A leucine on the face of a helix, flanked by a glutamine and a short run of alanines, marks this site on an XRE family transcriptional regulator from Alphaproteobacteria. It belongs to a largely nonpolar patch with charged side chains around the rim. The partner is a helical minibinder of 91 residues. All structures and binding outcomes described here come from computation, and none from experiment.

Target sequence: MKLREQVGLNIRNLRNSRGLSQEQLALAADLDRSYISEIELAKNSASIDVLERIADALEVDPKELFNERG

Starting binder: MSEIVREIFRNARAIEIIIRRAGETLRSIPGDSDEELRRKIRRYRNRQVRVERLQRRLREAGEDDEEVKELLRRLKRAVESAIEELERRLQ

In the starting model, the binder's first helix lays N11, A14, I17 and I18 over the patch formed by target L20, Q24, L27 and A28. Arginines from its first and second helices reach the target's acidic E23, D30, D49, D56 and E59. Each mutant is made from, and compared with, the best design up to that point, called the reference.

## Mutant 1: R13I

The R13I mutant is predicted to engage the target less strongly than the reference does. Binder R13, in the first helix, lies against target L20 and hydrogen-bonds to the backbone of target R18. Isoleucine is nonpolar, like L20, but it is shorter than arginine, branches near the backbone and has no side-chain donor. The mutant yields no reliable model of the complex, so which difference matters is unclear. R13 stays.

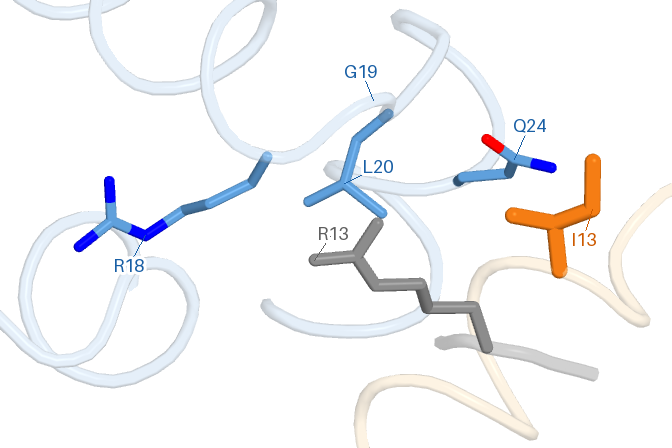
R13I beside target R18, G19, L20 and Q24, with the old side chain in gray, the new one in orange and target residues in blue. Dashes in these pictures mark polar contacts in a single prediction; the text counts only contacts that most of the models share.

## Mutant 2: R47H and R50K

For R47H with R50K, the computed effect on binding is strongly favorable. Both positions lie in the binder's second helix. R47 hydrogen-bonds to the backbone of target L27 and A28, whereas the shorter H47 rests against target D30. K50 preserves the salt bridge that R50 makes with D30.

Elsewhere, binder I17 gains contact with target A28, and binder R39 forms a salt bridge with target D49. The smaller side chains may let both helices settle more closely, though the gain cannot be assigned to either mutation alone. This mutant becomes the reference.

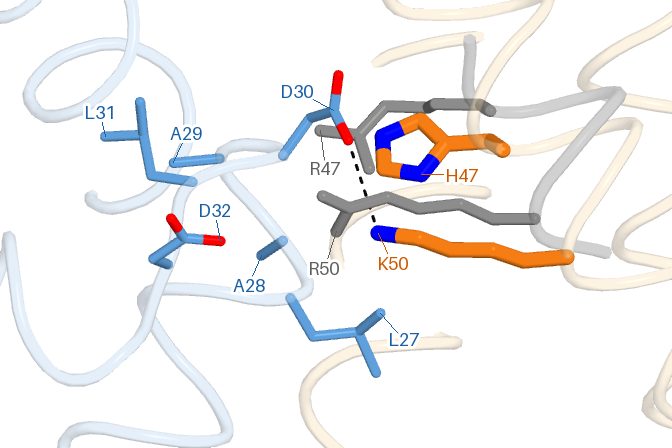
R47H and R50K beside the target segment from L27 to D32.

## Mutant 3: A14Q and R21Y

Judged against the reference, the mutant carrying A14Q and R21Y has a far looser predicted hold, and no dependable pose emerges. Binder A14 sits against target Q24 and L27, where glutamine would need more room. Binder R21 forms salt bridges with target D56 and E59 and hydrogen-bonds to the D56 backbone, and tyrosine cannot supply its positive charge. Crowding, lost charge pairing or both could be responsible. Neither mutation is kept.

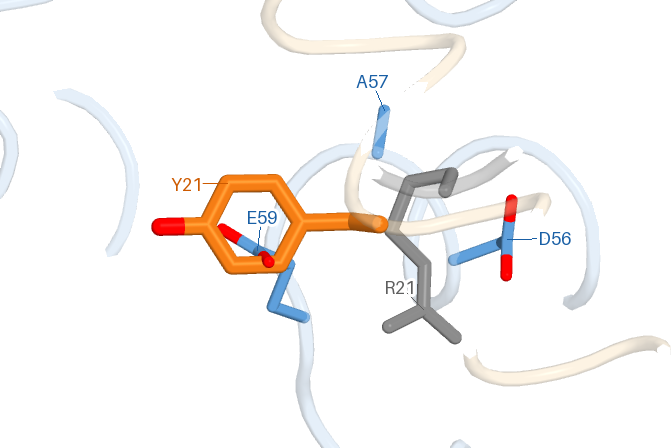
R21Y overlaid on the reference pose, near target D56, A57 and E59.

## Mutant 4: H47Y and V49R

H47Y with V49R yields a binder expected to grip the target less firmly than the reference. Binder Y47 keeps the histidine's contact with target D30, adds packing against L27, and hydrogen-bonds to the backbone of L27, A28 and D30. Binder position 49 has no persistent target contact as valine or arginine.

Meanwhile, binder R13 loses a hydrogen bond to the target G19 backbone, binder R43 stops packing against target R53, and binder N46 stops packing against target D30. The larger ring may win local contacts at the expense of the overall fit, although an indirect effect of V49R is also possible. The reference stands.

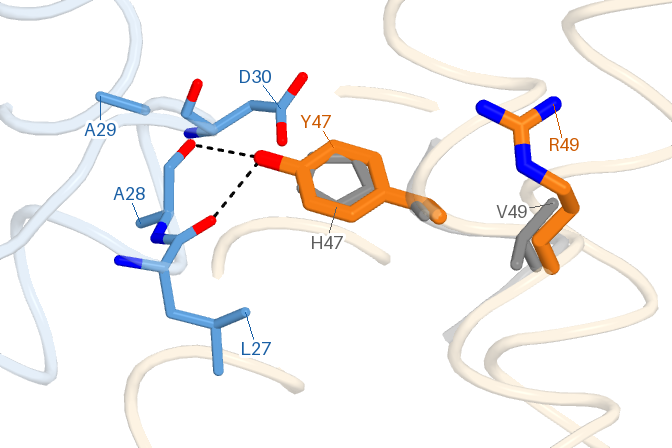
H47Y and V49R, shown with target L27, A28, A29 and D30.

## Mutant 5: R13E, N46S and H47N

With R13E, N46S and H47N together, the binder's modelled hold is much weaker, and its placement is uncertain. Glutamate at binder position 13 cannot donate the arginine's hydrogen bond to the backbone of target G19. In the reference, binder N46 hydrogen-bonds to target D30, and both N46 and H47 pack against it. Smaller residues may leave that aspartate poorly enclosed, but the effects cannot be separated. All three mutations are dropped.

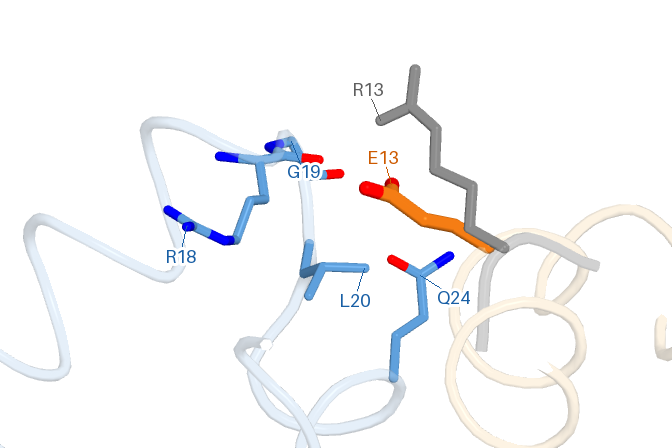
R13E overlaid on the reference pose, near target R18, G19, L20 and Q24.

## Mutant 6: R13P

With R13P, the binder is predicted to rank above the reference. It gives up the arginine's contacts with target G19 and L20, and the proline ring packs against target Q24 instead. The arginine's hydrogen bond is therefore dispensable.

Proline is usually costly within a helix because it lacks a backbone NH. Here its compact ring may suit the space beside Q24, or its constrained backbone may shape the helix favorably. Since isoleucine fares worse than arginine, nonpolar character alone seems insufficient. P13 enters the reference.

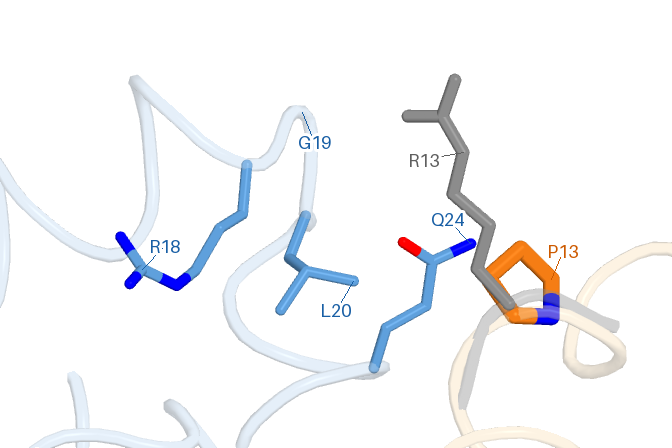
R13P beside target R18, G19, L20 and Q24.

## Mutant 7: R43E and N46A

The mutant combining R43E and N46A is predicted to engage the target far less strongly than the reference. Binder R43 packs against target D30 and R53, despite sharing the latter's positive charge. E43 turns that repulsion into a salt bridge but no longer touches D30. Binder A46 only grazes D30, without the asparagine's hydrogen bond.

The salt bridge from binder R39 to target D49 also disappears, and binder E24 comes near the like-charged target E59. A plausible reading is that pairing with R53 cannot repay the loss of contact around D30 and the shifts elsewhere. R43 and N46 are retained.

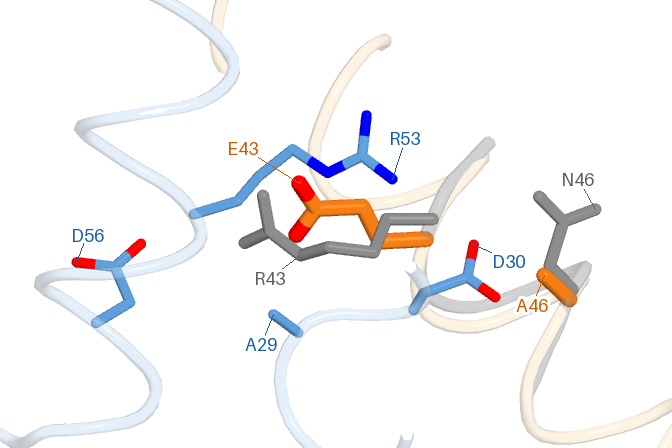
R43E and N46A beside target A29, D30, R53 and D56.

## Mutant 8: N11L, A14G and T25V

Taken together, N11L, A14G and T25V receive a favorable call for predicted binding. Binder N11 touches target L27, while L11 offers it a nonpolar partner and also packs against target E23. Binder G14, lacking the alanine's methyl group, only brushes target Q24, L27 and A28. Position 25 of the binder makes no lasting target contact before or after.

Binder I18 now packs against target L27, and binder R10 regains its starting salt bridge with target E23. Glycine may let the helix approach more closely while leucine helps cover L27, but no mutant isolates either effect. All three mutations join the reference.

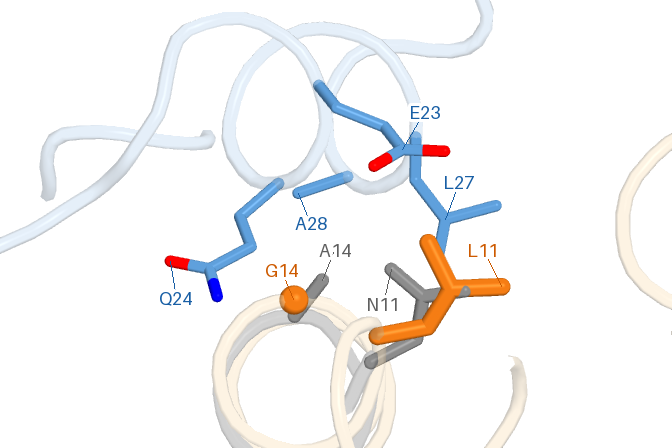
N11L and A14G beside target E23, Q24, L27 and A28.

## Mutant 9: P13S, I15V and R21L

Against the reference, the predicted hold of the mutant bearing P13S, I15V and R21L is far looser, with no trustworthy pose. Serine removes the ring that meets target Q24, and valine shortens a binder residue that scarcely reaches target L27. Leucine removes the charge that binder R21 presents to target D56 and E59. This loss recalls R21Y and suggests a need for arginine, though both replacements come with other mutations. None is carried forward.

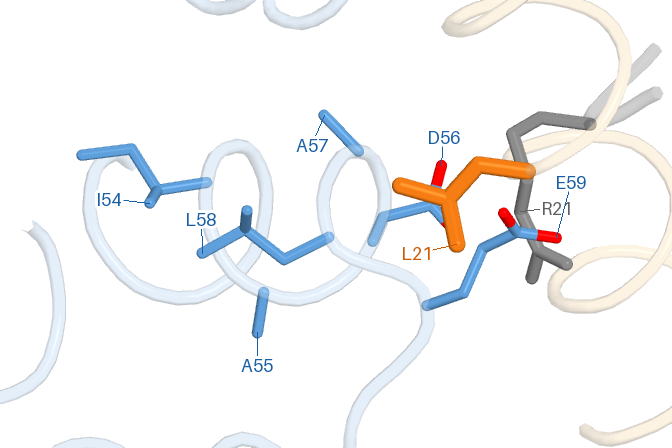
R21L overlaid on the reference pose, near the target segment from I54 to E59.

## Mutant 10: P13Y

P13Y yields a binder computed to grip the target much less firmly than the reference. Binder P13 rests against target Q24, but the tyrosine mutant cannot be placed with confidence. A large, rigid aromatic group may fit poorly here, or the helix may depend on the proline's geometry. P13 remains.

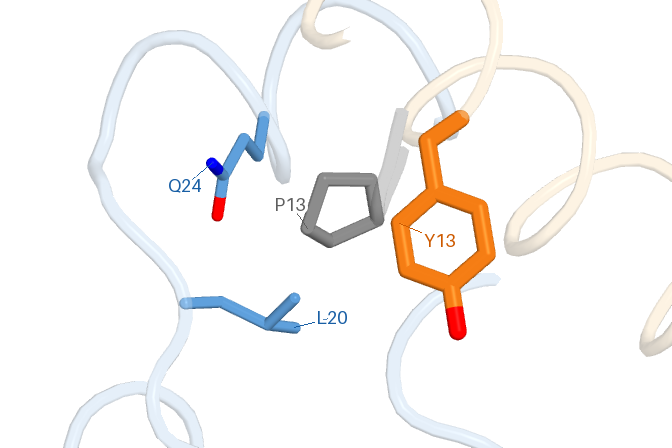
P13Y overlaid on the reference pose, near target L20 and Q24.

## Mutant 11: I17F and R43W

In the mutant with I17F and R43W, the expected hold is far weaker, and no convincing complex forms in the model. Binder I17 fits among target L20, A28 and A57, a nonpolar recess that phenylalanine may overfill. Tryptophan replaces the flexible binder R43 with a broad ring beside the charged target D30 and R53. Either could disrupt the fit, and both are discarded.

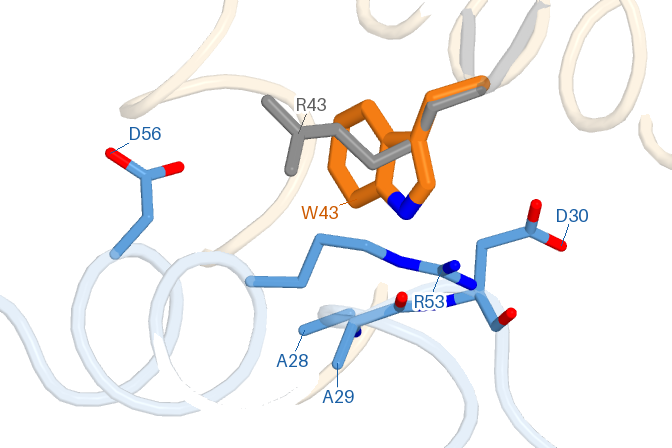
R43W overlaid on the reference pose, near target A28, A29, D30, R53 and D56.

## Mutant 12: L11K and I17M

With L11K and I17M, the binder is predicted to rank well below the reference, and its pose is unresolved. Lysine at binder position 11 could in principle pair with target E23, but it brings a charge to the leucine's place against target L27. Methionine keeps binder position 17 nonpolar, yet is more flexible than isoleucine and shaped differently for the recess at target L20, A28 and A57. Poorer packing at either position could explain the result. L11 and I17 stay.

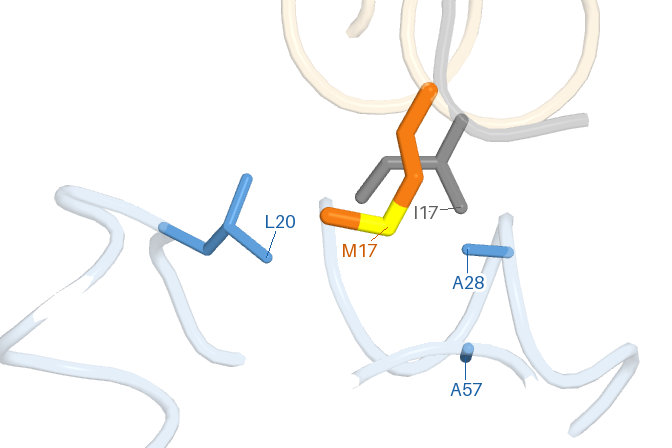
I17M beside target L20, A28 and A57.

## Mutant 13: R39N

The R39N mutant is predicted to engage the target about as strongly as the reference does. Binder R39, in the second helix, packs against target D49 and forms a salt bridge with it, whereas the shorter, neutral asparagine hardly reaches it. The pair seems to contribute little, as is common for peripheral salt bridges that compete with water. The reference keeps R39.

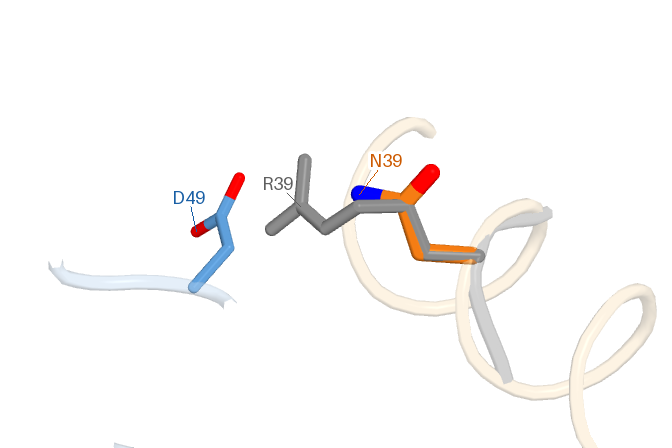
R39N beside target D49.

## Mutant 14: P13I

For P13I, the computed effect on binding is strongly unfavorable. The proline's contact with target Q24 gives way to a model with no reliable pose, as when isoleucine replaces arginine at this binder position. Isoleucine thus fares poorly in two backgrounds, which suggests that shape or backbone geometry matters more here than hydrophobicity. P13 is retained.

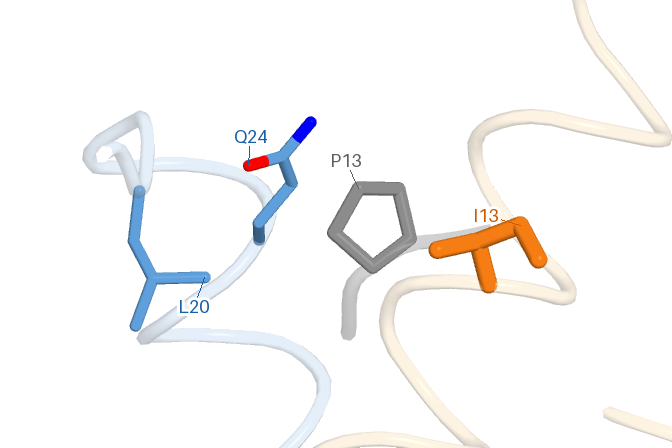
P13I overlaid on the reference pose, near target L20 and Q24.

## Mutant 15: G14H

Compared with the reference, the G14H mutant's modelled hold is much looser. Binder G14 lies lightly over target Q24, L27 and A28. H14 instead packs against target L20, A28 and A57 and hydrogen-bonds to the A57 backbone, with the binder in a different pose.

These are the target residues that binder I17 covers in the reference. The ring apparently finds no room in the original arrangement and forces a poorer one, an inference consistent with the earlier mutant containing A14Q. G14 stays.

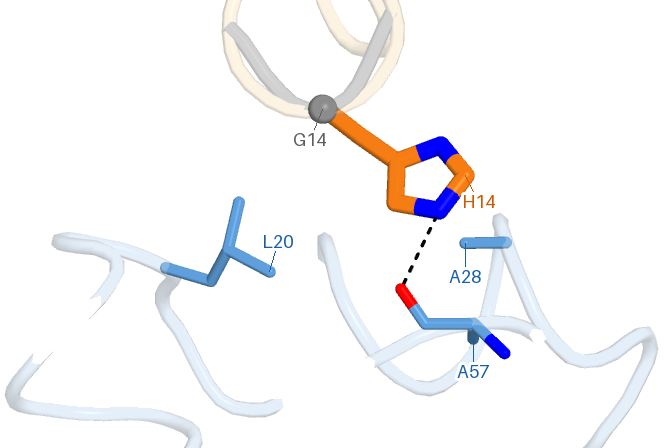
G14H near target L20, A28 and A57, with the reference binder overlaid on the mutant's pose.

## Mutant 16: R10G

R10G yields a binder predicted to grip the target about as firmly as the reference. Glycine loses the salt bridge from binder R10 to target E23 but keeps the backbone hydrogen bond to target Q24, which needs no side chain. A like-charge approach between binder E36 and target E52 also disappears. The salt bridge may be worth little, or the relieved repulsion may offset its loss. R10 is kept.

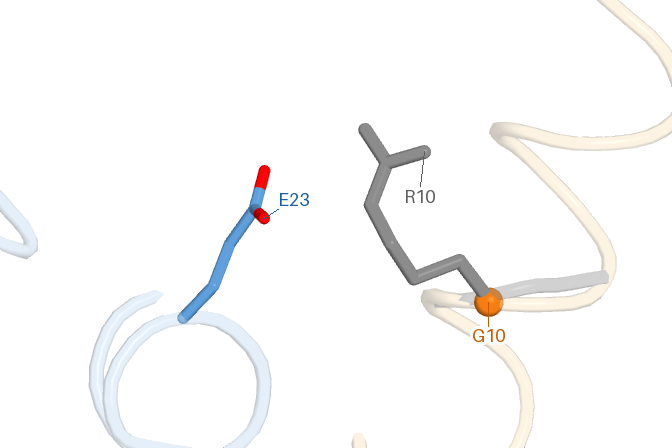
R10G beside target E23.

## What the target favors

The best design overall is mutant 8, which differs from the start by N11L, R13P, A14G, T25V, R47H and R50K. Its predicted binding is far better than that of the starting binder, and its interface is modelled with confidence.

Final binder: MSEIVREIFRLAPGIEIIIRRAGEVLRSIPGDSDEELRRKIRRYRNHQVKVERLQRRLREAGEDDEEVKELLRRLKRAVESAIEELERRLQ

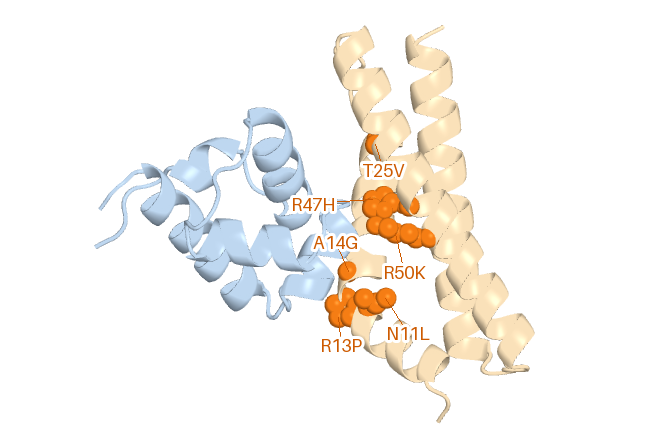
The final complex, with the target in pale blue, the binder in pale orange and the side chains that differ from the start as orange spheres.

The predictions favor a first helix that fits closely over the target's nonpolar patch. Aliphatic side chains at binder positions 11 and 18 cover target L27, and I17 fills the recess among target L20, A28 and A57. Binder position 14 appears to need a very small residue. At position 13, proline against target Q24 is the best of the residues tried, with support from single mutations.

At the rim, the predictions favor keeping binder R21 against target D56 and E59, and surrounding target D30 with binder R43, N46, H47 and K50, although this evidence comes from combined mutations. Binder R20 pairs with target E59 but is untested. The salt bridges from binder R10 and R39 can each be removed with little predicted change.

The changes to avoid are bulky rings at binder positions 13 and 14, isoleucine at 13 and, less certainly, aromatic residues at 17, 21, 43 and 47 or a charge at 11. In these models, an added hydrogen bond or salt bridge does not make up for disturbing the fit over the patch and around target D30.